# Editing a nanobody against TsaE

The target was the bacterial tRNA threonylcarbamoyladenosine biosynthesis protein TsaE.

Target sequence: MSGLELYIEDEAAMTALGHALAQQTAGHGIVFLEGDLGAGKTTLSRGIIRGLGHSGPVKSPTFTLVEPYEINGLRVWHFDLYRLADPEELEYLGIRDYLADDDLCLIEWPQQGKGYLPQPDLEIIIKTHNDGRTVRLLPYSTRGESWCVALATLT

Starting nanobody, numbered sequentially along the chain: QWQLVESGGGLVQAGGSLRLSCTASGFTLGLFNMGWYRQTAGNEREWVAFISIDGDIDYADSVKGRFTISRDNAKNTVYLQMNSLKPEDTAVYYCATTLGRYSNVLSWGQGTPVTVSS

All structures and binding effects described here were computed rather than measured.

## Round 1: R101N

R101N, in the nanobody's CDR3, was predicted to bind worse than its parent, the starting design. Arg101 had hydrogen-bonded to target Glu9 through its backbone, and the variant could not be placed reliably. Asparagine offers the same backbone, so arginine's positive charge near the glutamate may have mattered.

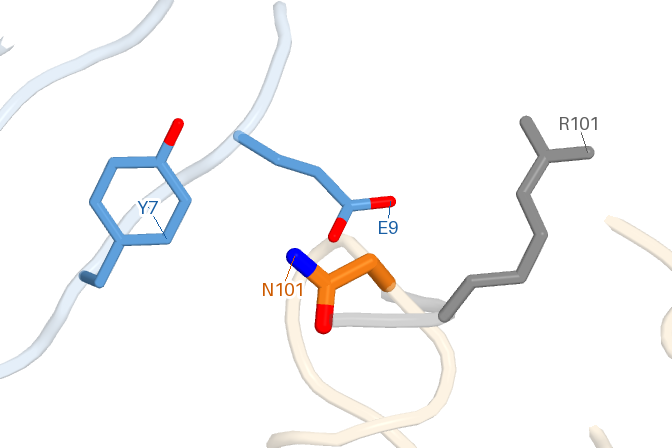
R101N near target Tyr7 and Glu9, with the variant laid onto the parent's pose, the old side chain gray, the new one orange and target residues blue. In every panel, a dashed line is a polar contact in that particular model; the discussion ignores those that don't recur across predictions.

## Round 2: L31I

In CDR1, L31I came out behind in the prediction. Leu31 had rested against target His19 and made a backbone hydrogen bond to it, whereas the variant's binding mode was uncertain. Isoleucine is similarly hydrophobic but branches closer to the backbone, which may have spoiled the fit.

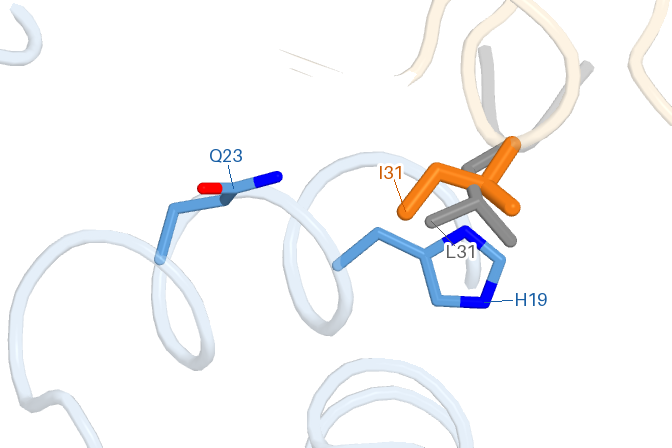
L31I beside target His19 and Gln23.

## Round 3: L31R

L31R put a long, positive side chain at the same position and gave a predicted loss. No dependable model of the complex emerged. Arginine was perhaps a poor substitute for leucine's compact, nonpolar surface against the ring of target His19.

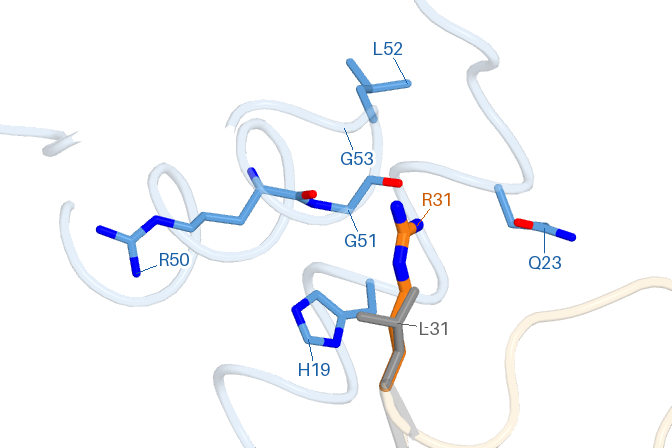
L31R laid onto the parent's pose, with target His19, Gln23, Arg50, Gly51, Leu52 and Gly53.

## Round 4: F32I

The CDR1 edit F32I underperformed in silico. Phe32 had covered Ala16, His19 and Ala20 on a target helix, and the variant found no convincing position. Alanines leave a shallow surface that a broad aromatic ring probably covers better than isoleucine does.

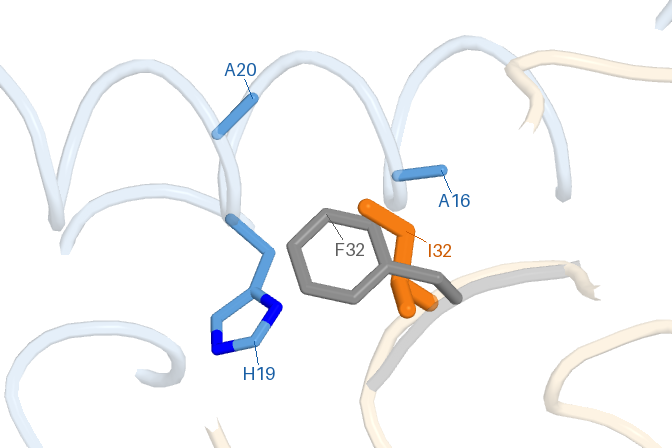
F32I with target Ala16, His19 and Ala20.

## Round 5: T98H

With T98H in CDR3, the nanobody was expected to be a weaker binder. Thr98 had only grazed target Ala16, and the histidine's contacts could not be established. Its larger ring may have crowded the base of the loop.

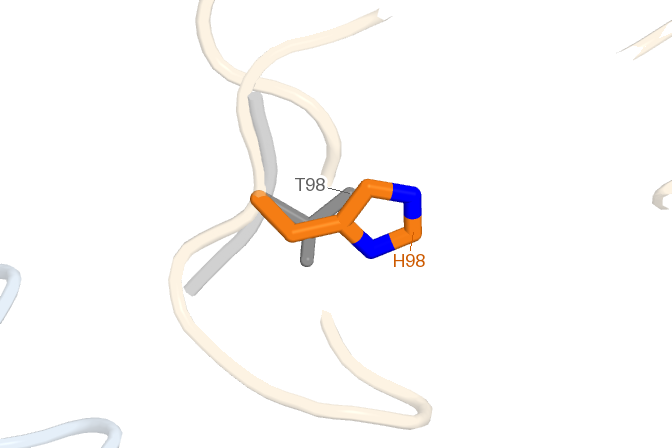
T98H, with no target residue close enough to draw.

## Round 6: L31D

L31D, a short acidic replacement in CDR1, was predicted to bind worse. The variant lacked a trustworthy placement. Aspartate is costly to remove from water and offers little nonpolar surface, so it probably could not reproduce leucine's fit against target His19.

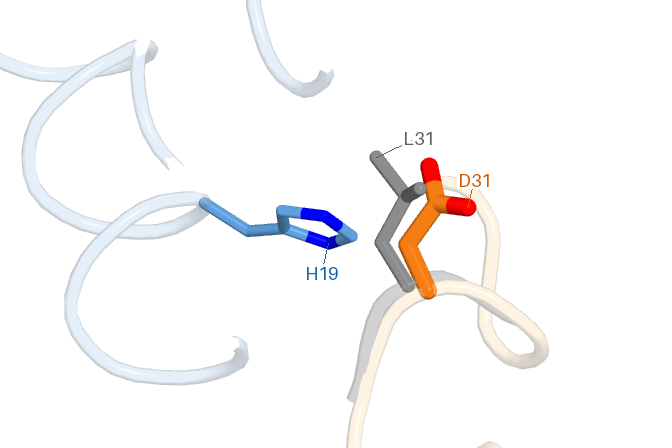
L31D next to target His19.

## Round 7: S103M

S103M in CDR3 brought a predicted loss. Ser103 had hydrogen-bonded to the backbone of target Tyr7 and Glu9, with further bonds to Glu9. The variant's geometry was unresolved, but methionine lacks serine's hydroxyl and was plausibly too bulky for this polar spot.

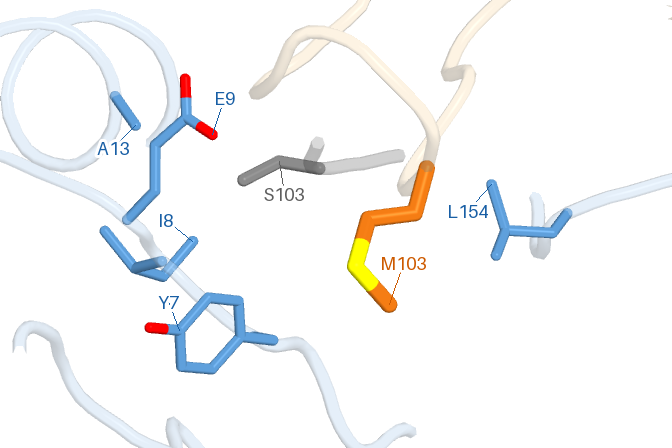
S103M among target Tyr7, Ile8, Glu9, Ala13 and Leu154.

## Round 8: I53L

I53L in CDR2 came out far ahead in the prediction and became the parent. Both side chains lay against target Thr15 and Ala16, while elsewhere nanobody Leu99 gained a contact with target Leu6. Moving the branch one carbon outward may have let the nanobody settle better on the helix, though these modest contact changes do not fully explain so large a gain.

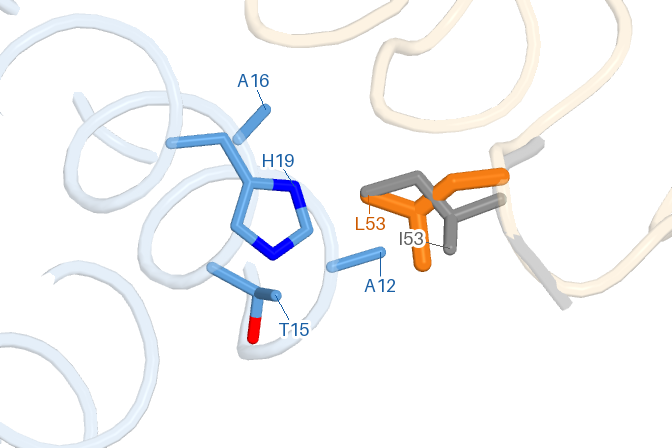
I53L with target Ala12, Thr15, Ala16 and His19.

## Round 9: G26S

Added to I53L, the CDR1 edit G26S was predicted to bind better and was kept. Glycine in this parent only brushed target Gln23, as did serine. Nanobody Trp2, in the framework, gained contact with target Ala20 but lost a hydrogen bond to Gln23, and nanobody Phe32 lost contact with target Ala16. That mixed exchange offers no clear explanation, although serine may have steadied the loop by restricting its backbone.

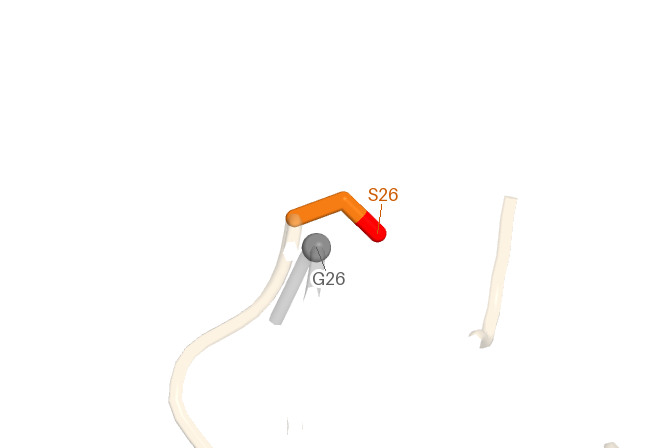
G26S, with no target residue near enough to show.

## Round 10: Y102G

Y102G in CDR3 outperformed the parent in silico and was carried forward. Tyr102 had leaned on target Glu9 and bonded to it through its backbone, while glycine made no lasting contact. Nanobody Ser103 also lost hydrogen bonds to target Tyr7 and Glu9, and nanobody Asn104 left target Leu6.

In exchange, nanobody Val105 formed a backbone-to-backbone hydrogen bond with target Leu154, and framework Trp108 settled against target Thr155 and bonded to its backbone. Glycine's flexibility may have let CDR3 engage the target's C-terminal tail.

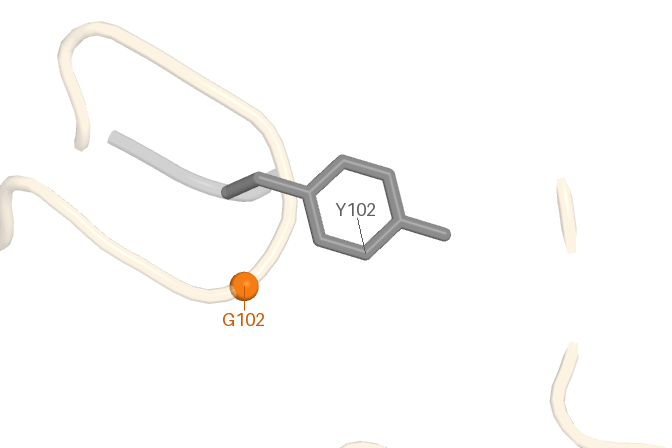
Y102G, with the old nanobody laid onto the new pose and no target residue close enough to draw.

## Round 11: S26G

Reverting CDR1 with S26G caused a large predicted loss, so serine stayed. By now Ser26 had a backbone hydrogen bond to target Gln23, whereas glycine held no consistent contact. Nanobody Trp2 lost its contacts with target Ala20 and Ala150, and Asn104 its contact with target Thr153.

Nanobody Trp2 and Leu106 gained contact with target Leu154, and Arg101 formed a salt bridge with target Glu9, but these evidently did not compensate. Serine again seemed to help by shaping the backbone.

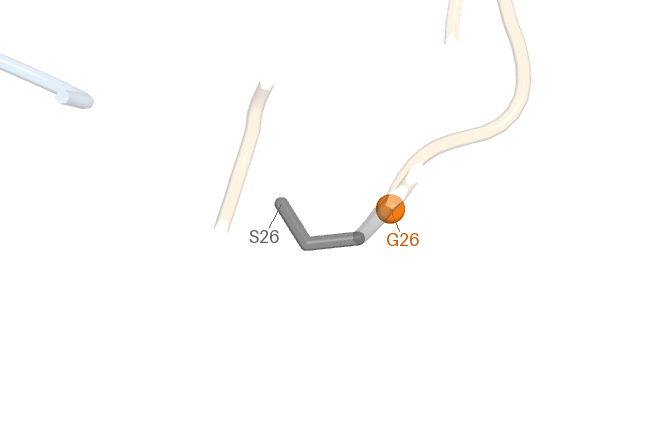
S26G, without any target residue in drawing range.

## Round 12: R101Y

The CDR3 edit R101Y was expected to make a far weaker binder. Arg101 still had its backbone bond to target Glu9, and the variant could not be positioned with confidence. Tyrosine, like asparagine, removes the positive charge, which suggests that charge helps beside this acidic loop.

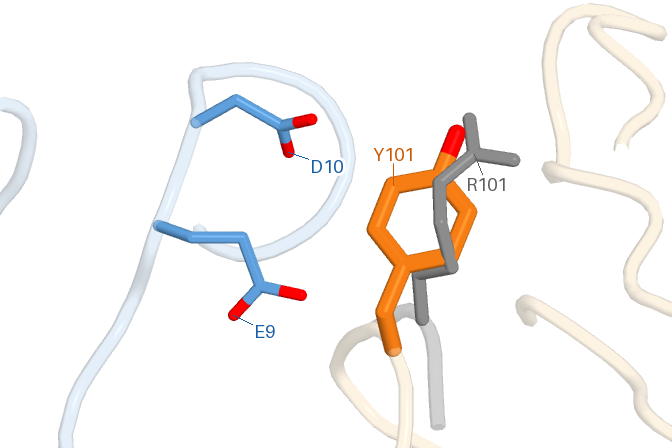
R101Y near target Glu9 and Asp10.

## Round 13: G100K

G100K, also in CDR3, fell far behind in the prediction. Gly100 had only light contact with target Glu9 and Ala13, and the variant's arrangement remained unclear. Although lysine could complement glutamate, this position may need glycine's small size or unusual backbone angles.

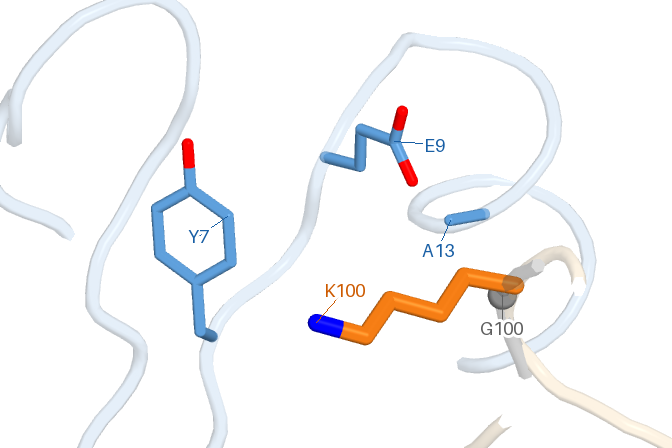
G100K with target Tyr7, Glu9 and Ala13.

## Round 14: L31T

L31T in CDR1 was predicted to bind far worse. Leu31 had retained its packing and backbone bond with target His19, while the variant yielded no reliable complex. Threonine is shorter and, like isoleucine, branches near the backbone, which again pointed to a need for leucine's shape.

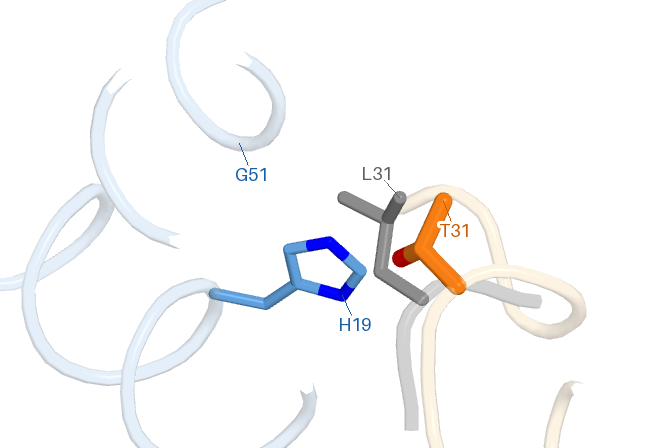
L31T beside target His19 and Gly51.

## Round 15: S107M

At the end of CDR3, S107M underperformed badly in silico. Ser107 had just skimmed target Leu154, and the variant's placement was doubtful. So faint a contact does not explain the result, though methionine's bulk might have disturbed neighbors holding the target's tail.

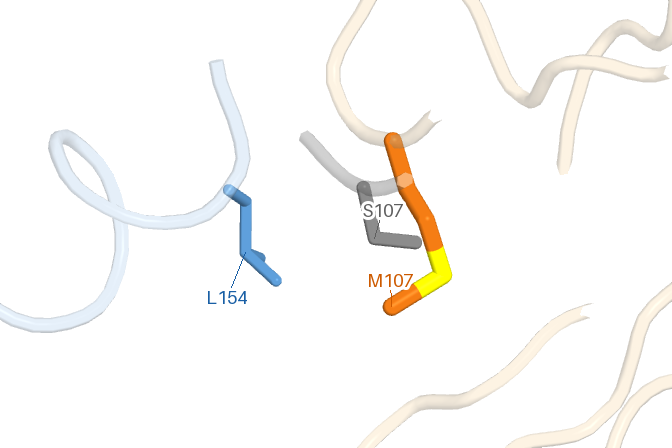
S107M next to target Leu154.

## Round 16: N33D

A large predicted loss followed N33D in CDR1. Asn33 had lightly touched target Ala12, Ala13 and Ala16. Aspartate kept no stable contact, and nanobody Trp108 lost its packing against target Thr155. Since asparagine and aspartate are similar in size, the likely cost was placing a charge beside a nonpolar patch.

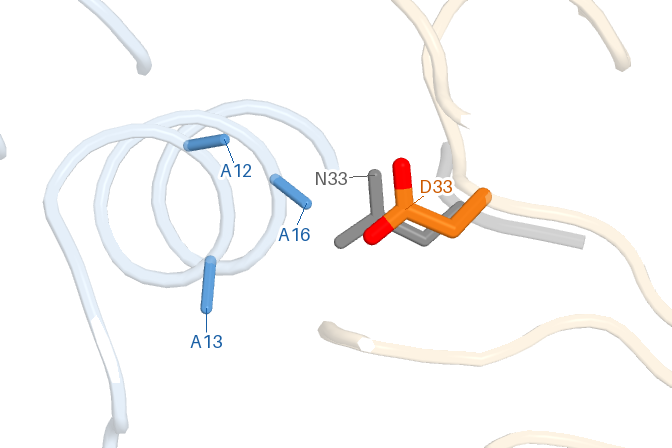
N33D with target Ala12, Ala13 and Ala16.

## Round 17: L106F

L106F in CDR3 came out far behind in the prediction. Leu106 had nestled against target Leu151, but phenylalanine met target Ala20 instead. Nanobody Ser26 and Val105 lost their backbone bonds to target Gln23 and Leu154, respectively, and Asn104 lost contact with target Thr153. The larger ring probably did not fit leucine's place and shifted the surrounding interface.

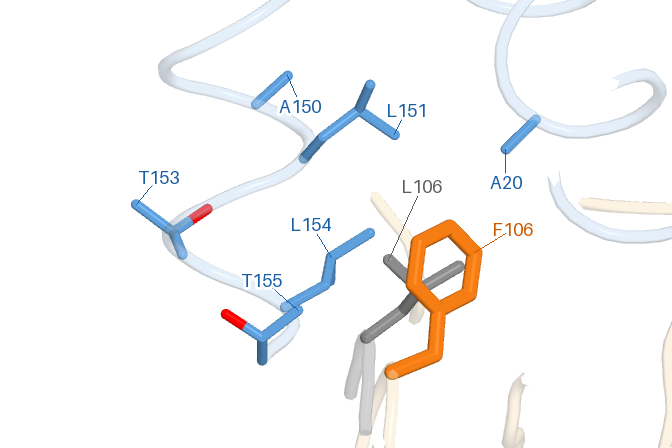
L106F among target Ala20, Ala150, Leu151, Thr153, Leu154 and Thr155.

## The resulting design: G26S/I53L/Y102G

The best design carried G26S/I53L/Y102G. It was predicted to bind far better than the starting nanobody, with a confidently modelled interface.

Final sequence: QWQLVESGGGLVQAGGSLRLSCTASSFTLGLFNMGWYRQTAGNEREWVAFISLDGDIDYADSVKGRFTISRDNAKNTVYLQMNSLKPEDTAVYYCATTLGRGSNVLSWGQGTPVTVSS

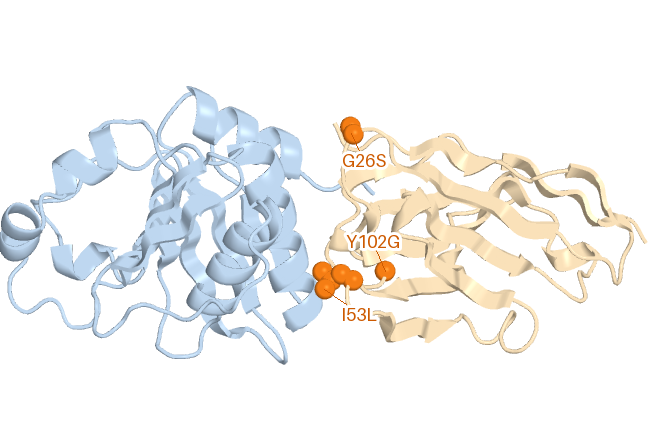
The whole final complex, with the target pale blue, the nanobody pale orange and side chains that differ from the start as orange spheres.

## What TsaE wants from a binder

The predictions favored closely fitted hydrophobic side chains along the target helix from Thr15 to Gln23, supplied by nanobody Trp2, Leu31, Phe32, Leu53 and Leu99. Shape appeared to matter: leucine beat isoleucine at both 31 and 53, as did phenylalanine at 32.

Backbone hydrogen bonds flanked this patch, from nanobody Ser26 to target Gln23 and from nanobody Arg101 to target Glu9. Even so, the side chains counted, with serine preferred over glycine at 26 and arginine over both neutral replacements at 101. With glycine at 102, nanobody Asn104, Val105, Leu106 and Trp108 held the target's C-terminal stretch from Leu151 to Thr155 through packing and backbone bonds.

The predictions argued against added bulk at nanobody positions 98, 100, 103, 106 and 107, polar or charged replacements for Leu31, and a negative charge at 33 beside the target's alanines.